# Redesigning a nanobody against a DUF3263 domain-containing protein from *Microbacterium*

Target, DUF3263 domain-containing protein: MAELKAPALLDFEARWGHHTGAKELAIMDDLDMRPARYYQLLTRAARSLDGIAHDPMTCRRVRDETATAA

Starting binder, a nanobody numbered sequentially along the chain shown: EVQLQESGGGLVQAGGSLRLSCAASGRTFSIDIMGWFRQAPGKEREFVAEITWSDGSTYYADSVKGRFTISRDNAKNTVYLQMNSLKPEDTAVYYCAAVDSNGPQGLYWGQGTQVTVSS

The predicted pose of the binder on its target:
Amino acid sequence: MAELKAPALLDFEARWGHHTGAKELAIMDDLDMRPARYYQLLTRAARSLDGIAHDPMTCRRVRDETATAA
Amino acid sequence: EVQLQESGGGLVQAGGSLRLSCAASGRTFSIDIMGWFRQAPGKEREFVAEITWSDGSTYYADSVKGRFTISRDNAKNTVYLQMNSLKPEDTAVYYCAAVDSNGPQGLYWGQGTQVTVSS
Repeated sequence: MAELKAPALLDFEARWGHHTGAKELAIMDDLDMRPARYYQLLTRAARSLDGIAHDPMTCRRVRDETATAA
Repeated sequence: EVQLQESGGGLVQAGGSLRLSCAASGRTFSIDIMGWFRQAPGKEREFVAEITWSDGSTYYADSVKGRFTISRDNAKNTVYLQMNSLKPEDTAVYYCAAVDSNGPQGLYWGQGTQVTVSS
């Protein structure tokens, strides 16, 4: 399967919000990927021009959340 | 307000090279990310390359990896796109885009510069 692009990842993130068991299951079931891979791609998408062009608010929230993990 | 001005486009034969420049101007602009999109006639605008200002990290679309290089000049608030091994499918209007660390969310856009690659 082709890797999900930033718009699709950000739409999923906007729908599900904070991490929960239900979100983890949806990542595995609907996106067919491990949660660790999802978050790696999401962090990339939120710092990408393509992602910010698509959903600047979700990108900002994700960047704010990951800034404290640095 | 922030303005982005692209330059360096033109006509080039396949296999050739071009270097695009995009200068950001405006007081108090604090660049977060800069980069390039392109749009061919009848197609959706697509991401090409970007550089994160704080650490200089780069990211490229798969279609241009190994052929295009993005770089920056911090002193001039300018980003460059070195395009090598150009193909006819690289023909498009190339747009500079930027994120301001302190500005409104979303992107600032340039006016675009035409790149035409003849076979």

All structures and binding effects described here were computed, not measured, and would need experimental confirmation.

## Round 1: L107K

L107 sits in the binder's third CDR loop (CDR3), where it packed against the target's I52 and A53. The swap put a lysine there. Binding to the target, given L107K, was predicted to drop, so the starting design remained the best design so far. The model could not place K107 reliably. A likely reason is that a charged side chain is a poor replacement for leucine against two nonpolar residues.

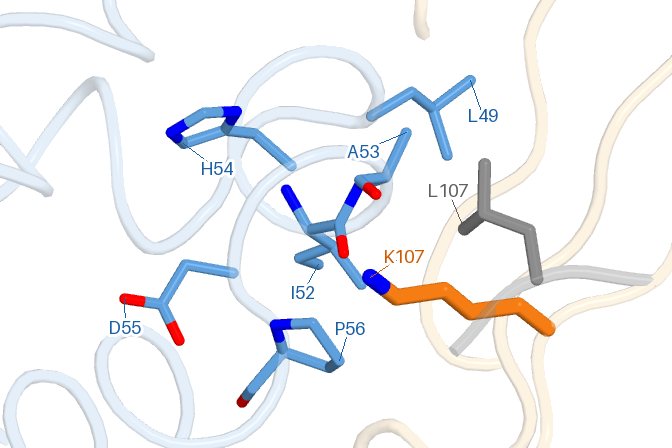
L107K laid onto the earlier design's pose, with the old side chain in gray, the new one in orange and target residues, including I52 and A53, in blue. Each close-up shows one of several predicted models, with close polar atoms joined by dashes; some don't hold up in repeat predictions, and the text doesn't count them.

## Round 2: A97Y

A97, also in CDR3, made only marginal contact with the target's L49. The swap replaced its methyl group with a large aromatic ring. Set against the best design so far, the A97Y variant was predicted to be the inferior binder and was not kept. No trustworthy position emerged for Y97. The added bulk may simply have been too much for a spot that had held a very small residue.

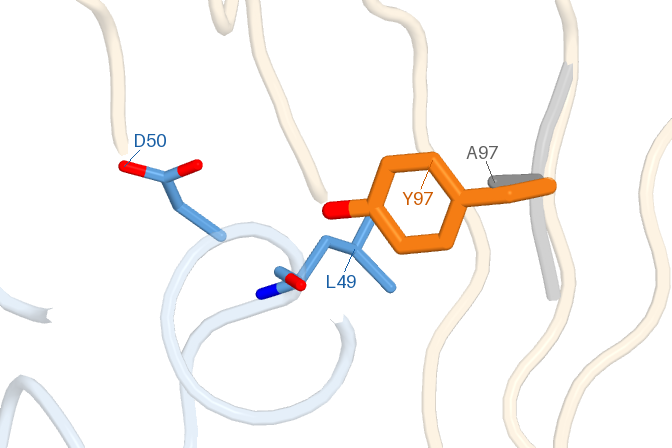
A97Y laid onto the earlier design's pose, with target residues L49 and D50.

## Round 3: G35S

G35 lies at the end of CDR1 and came only lightly near the target's L49. Serine adds a small polar side chain where glycine has none. G35S was flagged as probably looser than the best design so far, again a computed judgment, and the design stayed unchanged. The contacts of S35 could not be modelled with confidence. Perhaps there was little room here for even a small side chain.

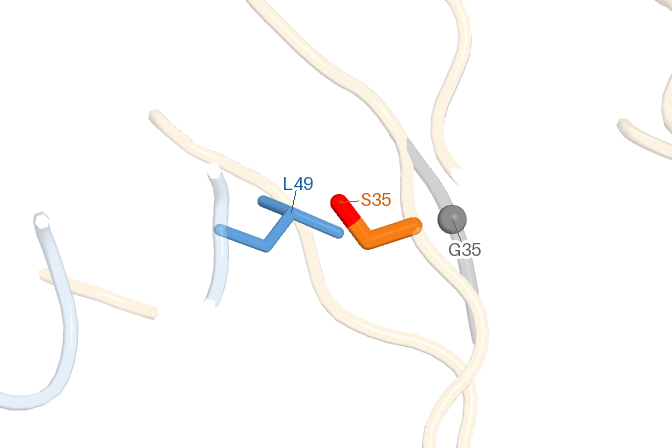
G35S laid onto the earlier design's pose, with target residue L49.

## Round 4: L107Y

This round returned to L107, which still packed on I52 and A53 of the target. Tyrosine kept a large, partly nonpolar side chain but brought an aromatic ring and a hydroxyl group. With L107Y in place, the binder plausibly bound the target worse, according to the prediction, and leucine was retained. The model did not settle on a pose for Y107. The ring's greater size is one plausible cause.

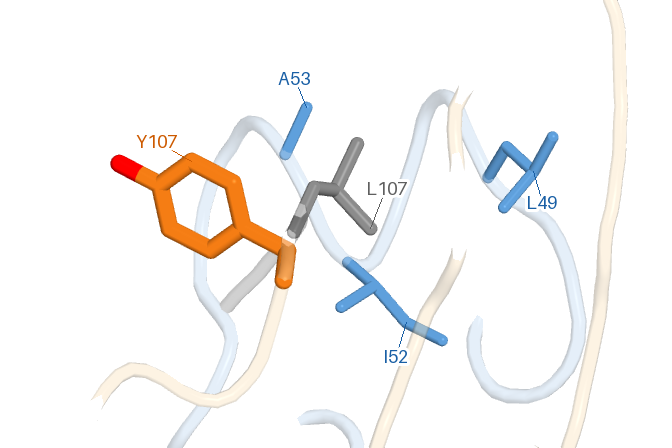
L107Y laid onto the earlier design's pose, with target residues L49, I52 and A53.

## Round 5: I33S, E50L, Y59F and G106D

Four swaps were made together. In CDR1, I33 packed on the target's R47 and L49. In CDR2, E50 packed on S48 and L49, and its side chain hydrogen-bonded to the backbone of L49, while Y59 lay at the edge of R44. In CDR3, G106 just reached I52 and P56. With all four in place, the binder was predicted to underperform the best design so far, which was left as it was. None of the new residues had a dependable pose. Leucine at position 50 cannot make the side-chain hydrogen bond that glutamate made, which may have contributed, but the round cannot divide the loss among the swaps.

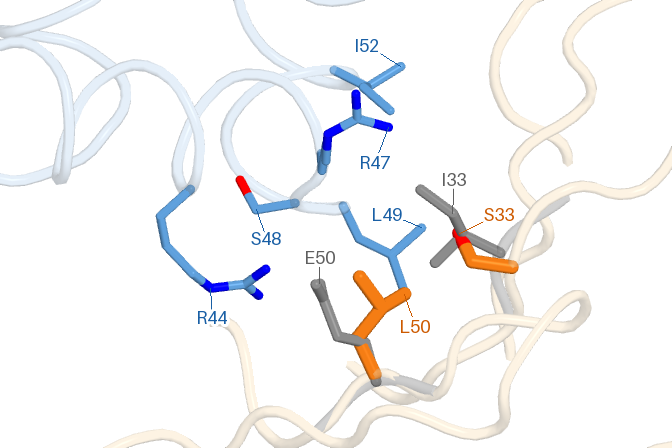
E50L and I33S laid onto the earlier design's pose, with target residues R44, R47, S48, L49 and I52.

## Round 6: E50W

Here E50 was changed alone. It packed on the target's S48 and L49 and hydrogen-bonded through its side chain to the backbone of L49. Tryptophan is far larger and mostly nonpolar. Binding was predicted to drop with E50W, and the glutamate stayed. W50 could not be positioned with confidence. Its bulk, at a site occupied by a smaller polar residue, is a reasonable suspect.

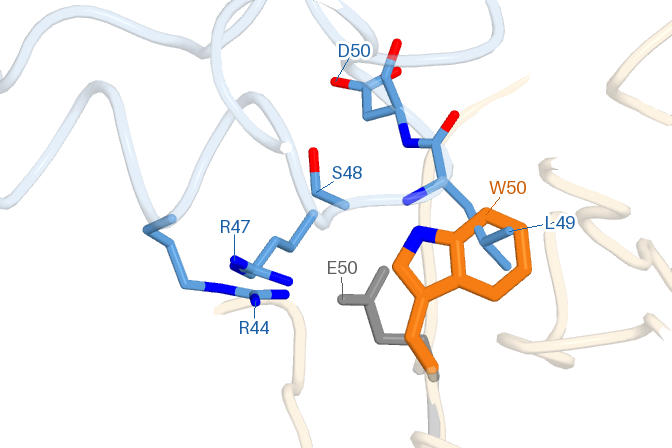
E50W laid onto the earlier design's pose, with target residues R44, R47, S48, L49 and D50.

## Round 7: M34W

M34, in CDR1, had only a fringe contact with the target's L49. The swap exchanged a flexible side chain for a bulky, rigid one. Compared with the best design so far, the M34W variant was predicted to be inferior, and it was dropped. No reliable contacts could be assigned to W34. With so little contact at the outset, the cause may have been strain within the binder rather than anything lost at the target.

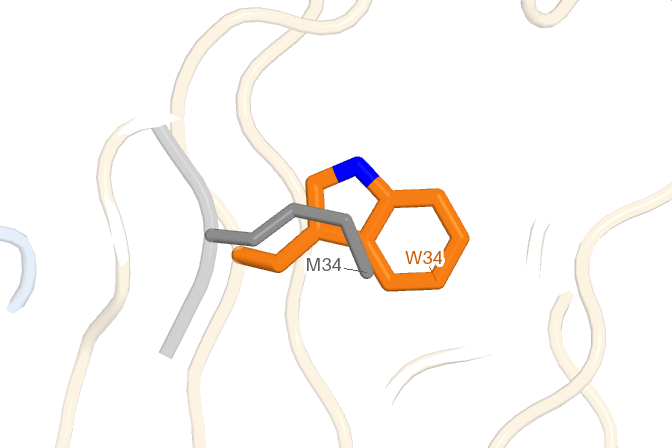
M34W, with no target residue close enough to be drawn.

## Round 8: A97D

A97 in CDR3 still had just its slight contact with the target's L49. Aspartate is modest in size but carries a negative charge. A97D was flagged as probably looser than the best design so far, and alanine was kept. The model left the placement of D97 uncertain. A charge beside a nonpolar leucine, with no partner evident, may have been costly.

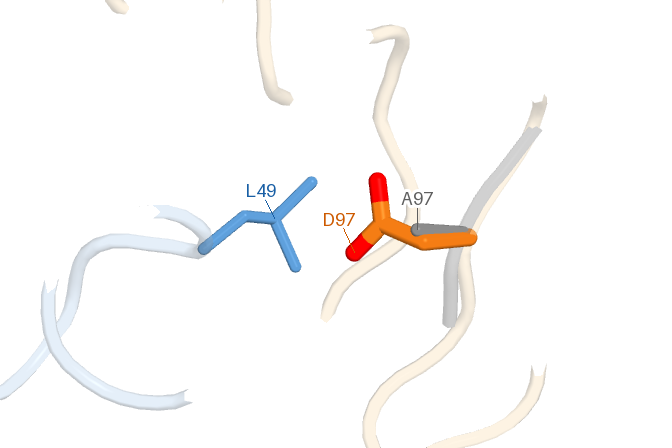
A97D laid onto the earlier design's pose, with target residue L49.

## Round 9: E50V

E50 again began with its packing on S48 and L49 of the target and its side-chain hydrogen bond to the L49 backbone. Valine is smaller and wholly nonpolar. With E50V, the binder was predicted to bind the target worse, so the swap was not carried forward. V50 had no well-defined pose. Valine's side chain cannot form hydrogen bonds, which offers a simple explanation.

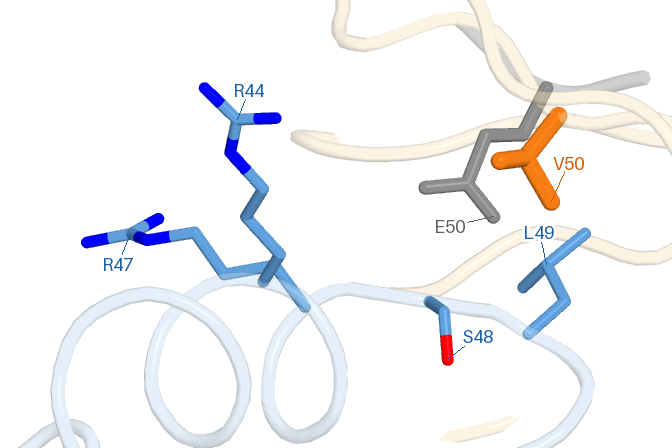
E50V, with target residues R44, R47, S48 and L49.

## Round 10: E50Q

Glutamine has nearly the shape of glutamate but no charge. The residue it replaced, E50, packed on the target's S48 and L49 and hydrogen-bonded to the backbone of L49. With E50Q in place, the binder was predicted to outperform the best design so far, and it became the new best. Q50 kept those contacts and added a side-chain hydrogen bond to the backbone of R47. That extra bond may account for the gain.

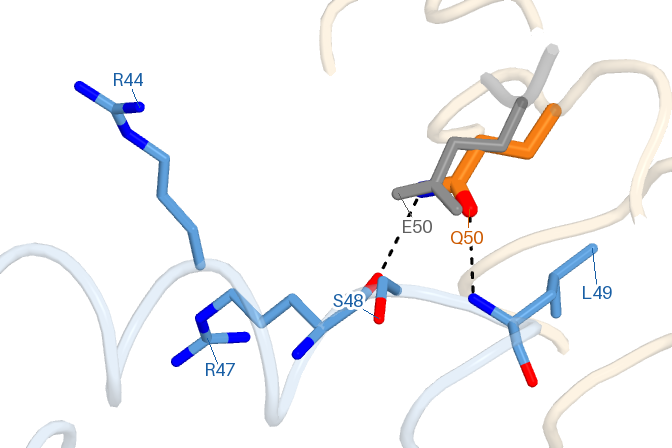
E50Q, with target residues R44, R47, S48 and L49.

## Round 11: G35L

In the design now carrying Q50, G35 of CDR1 remained a near neighbor of the target's L49. Leucine adds a sizable nonpolar side chain. Binding was predicted to drop sharply with G35L, and glycine was retained. L35 could not be placed convincingly. Leucine suits a nonpolar neighbor, so its size is the likelier problem.

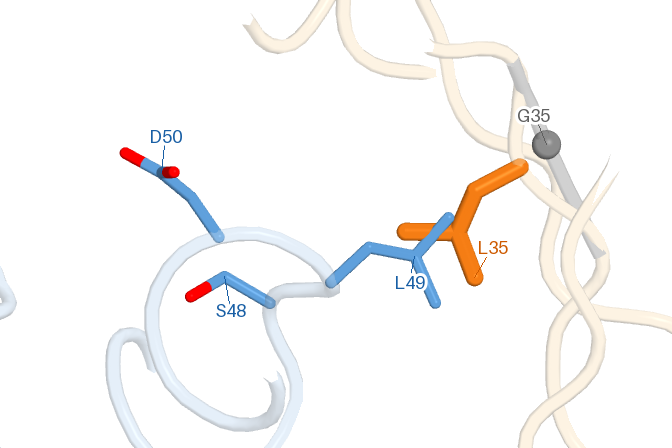
G35L laid onto the earlier design's pose, with target residues S48, L49 and D50.

## Round 12: V99H

V99, in CDR3, packed on the target's I52. Histidine brought a larger, polar aromatic ring. Set against the best design so far, the V99H variant was predicted to be superior, and it was carried forward. H99 still packed on I52. Nearby, the binder's F37 gained packing on A53 and L107 gained packing on L49, but F47 lost its packing on L49, Q50 its hydrogen bond to the R47 backbone, and the G103 backbone its hydrogen bond to R60. These mixed changes do not clearly explain the gain.

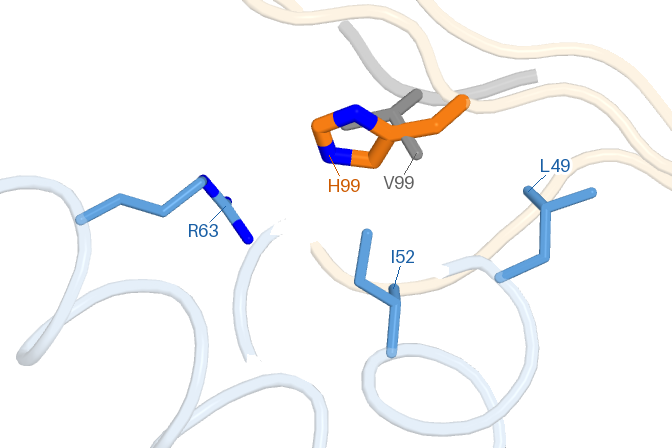
V99H, with target residues L49, I52 and R63.

## Round 13: I33V, Q50R, A97I and G106S

Four swaps were again combined. I33 packed on the target's R47 and L49; Q50 packed on S48 and L49 and hydrogen-bonded to the L49 backbone; A97 grazed L49; and G106 came just within reach of I52 and P56. The combination was flagged as probably much looser than the best design so far, which was left unchanged. No confident contacts were available for the new residues. Q50R placed a positive charge near the target's R44 and R47, a possible source of repulsion, though its share of the loss was not isolated.

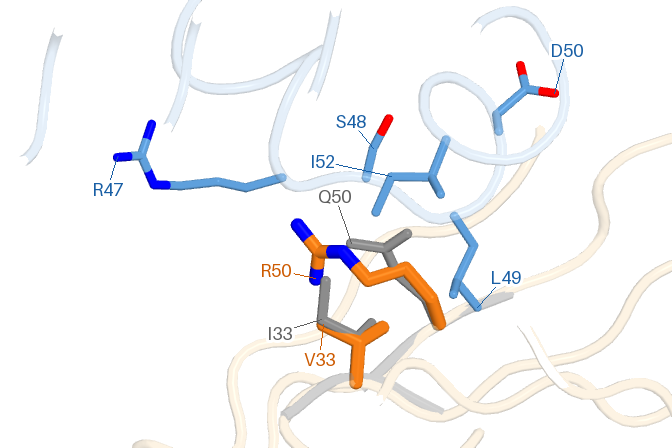
Q50R and I33V laid onto the earlier design's pose, with target residues R47, S48, L49, D50 and I52.

## Round 14: L107I

L107 now packed on L49, I52 and A53 of the target. Isoleucine has the same atoms as leucine but branches closer to the backbone. With L107I in place, the binder was predicted to bind the target worse, and leucine stayed. I107 kept all of its predecessor's contacts. Elsewhere, F37 lost its packing on A53, F47 on D50, and Q50 on S48. The change in side-chain shape may have disturbed these neighbors.

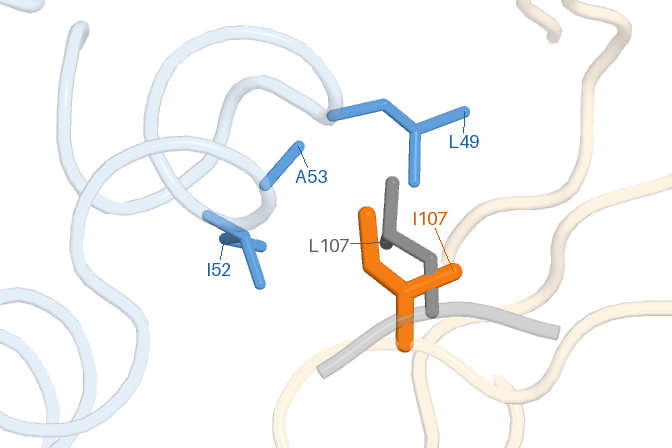
L107I, with target residues L49, I52 and A53.

## Round 15: L107Q

The same leucine, with its packing on the target's L49, I52 and A53, was replaced by glutamine, which is similar in length but polar. With L107Q, the binder was predicted to underperform the best design so far by a wide margin, and the swap was discarded. Q107 lacked a trustworthy pose. A polar amide facing nonpolar residues is the probable difficulty.

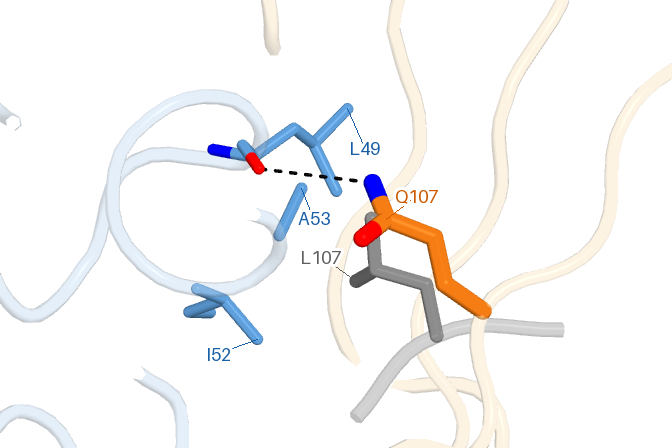
L107Q, with target residues L49, I52 and A53.

## Round 16: G35P

G35 in CDR1 still came only lightly near the target's L49. Proline adds a ring that restricts the backbone. Binding was predicted to drop sharply with G35P, so glycine was kept. The model gave no firm position for P35. Lost backbone freedom, added bulk or both could be responsible.

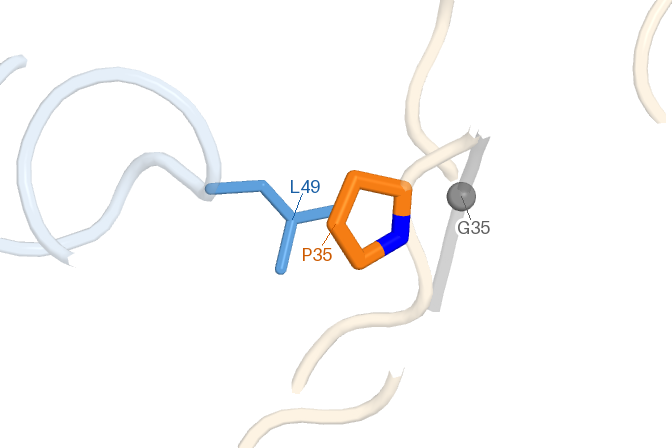
G35P laid onto the earlier design's pose, with target residue L49.

## Round 17: I33A, Q50E, N102S and Q105N

I33 packed on the target's R47 and L49, and Q50 packed on S48 and L49 with a hydrogen bond to the L49 backbone. In CDR3, N102 had no lasting target contact, while Q105 packed on M57 and R60. Set against the best design so far, the variant with all four swaps was predicted to be superior and became the new best. A33 kept only L49. E50 retained the contacts of Q50 and formed a salt bridge with R44, on which the binder's Y59 now packed. S102 still touched nothing steadily, and N105 added packing on P56 and a hydrogen bond to R60. The new polar and charged contacts may have helped, but no single swap can claim the gain.

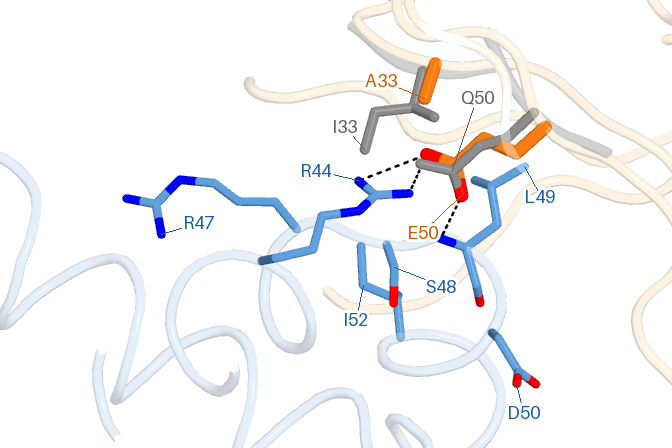
Q50E and I33A, with target residues R44, R47, S48, L49, D50 and I52.

## Round 18: A33I, H99L, P104R and N105Q

A33 packed on the target's L49, H99 on I52, and N105 on P56, M57 and R60, with a hydrogen bond to R60. P104, in CDR3, had no lasting contact. The four-swap variant was flagged as probably far looser than the best design so far, which was retained. I33 regained R47, L99 stayed on I52, and the G103 backbone hydrogen-bonded to R60. Q105, however, lost M57 and the hydrogen bond to R60, while R104 came close to R60 and R63. Like charges there may have hurt, but the swaps were not separated.

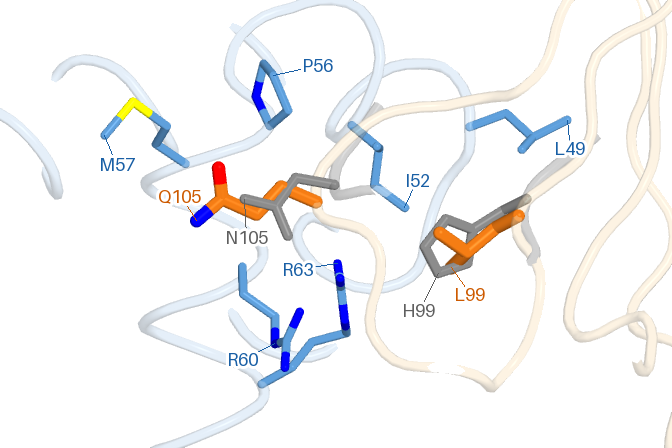
N105Q and H99L, with target residues L49, I52, P56, M57, R60 and R63.

## Round 19: H99L

H99, packed on the target's I52, was now changed alone to leucine. With H99L in place, the binder was predicted to bind the target much worse, and histidine stayed. L99 held I52 and even added L49. Yet F37 lost its packing on D50, N105 lost both its packing on P56 and its hydrogen bond to R60, and the binder's K65 came near the target's K5, a pairing of like charges. The loss may therefore lie in these surroundings rather than in the contacts of residue 99 itself.

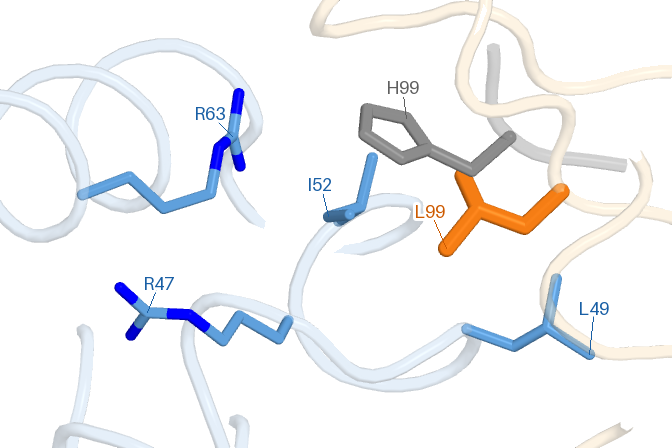
H99L, with target residues R47, L49, I52 and R63.

## The final design

The overall best was the design from round 17, predicted to bind far better than the starting one. It differs from the start by I33A, V99H, N102S and Q105N; position 50 had returned to glutamate. Confidence in its modelled interface is moderate.

Final binder: EVQLQESGGGLVQAGGSLRLSCAASGRTFSIDAMGWFRQAPGKEREFVAEITWSDGSTYYADSVKGRFTISRDNAKNTVYLQMNSLKPEDTAVYYCAAHDSSGPNGLYWGQGTQVTVSS

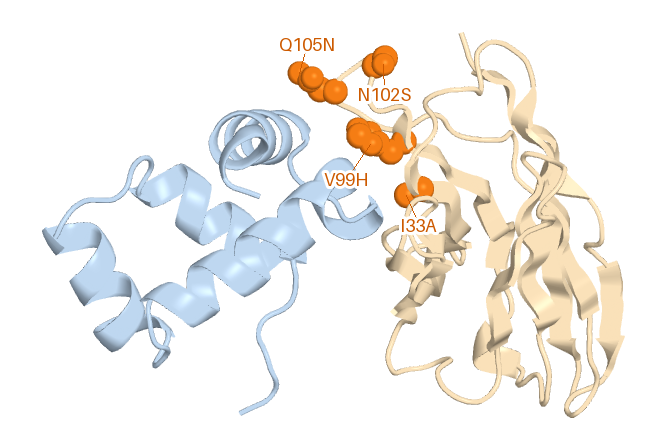
The whole final complex, with the target in pale blue, the binder in pale orange, and the side chains that differ from the start as orange spheres.

## What this target wants from a binder

The predictions favor a nonpolar center with polar and charged contacts around it. At the center, the binder's L107 packs on the target's L49, I52 and A53. Lysine, tyrosine, glutamine and even isoleucine were all predicted to be worse there, so both nonpolar character and leucine's particular shape seem to matter. The framework residues F37 and F47 support this region by packing around L49 and D50, although neither was varied.

Position 50 favors a side chain that can hydrogen-bond to the backbone of L49. Glutamate and glutamine both appeared in improved designs, whereas tryptophan and valine lowered predicted binding on their own. Leucine and arginine appeared only in losing combinations. Glutamine beat glutamate in the one direct comparison, but glutamate later returned within a winning group, with a salt bridge to R44, so the choice between them remains open.

Position 99 favors histidine over both valine and leucine, for reasons the contacts leave unclear. Asparagine at 105 is promising for its hydrogen bond to R60, and alanine at 33 was compatible with the best design, but neither was tested alone. Y59 against R44 and the salt bridge from D62 to K5 complete the predicted edge of the interface.

Positions 35 and 97 are best left as glycine and alanine: every replacement tried at 35 lowered predicted binding, as did tyrosine and aspartate at 97, while isoleucine at 97 was seen only in a losing group. Tryptophan at 34 is also best avoided. Finally, new positive charges near R44, R47, R60 and R63 look risky, though that caution rests on combined swaps and general chemistry.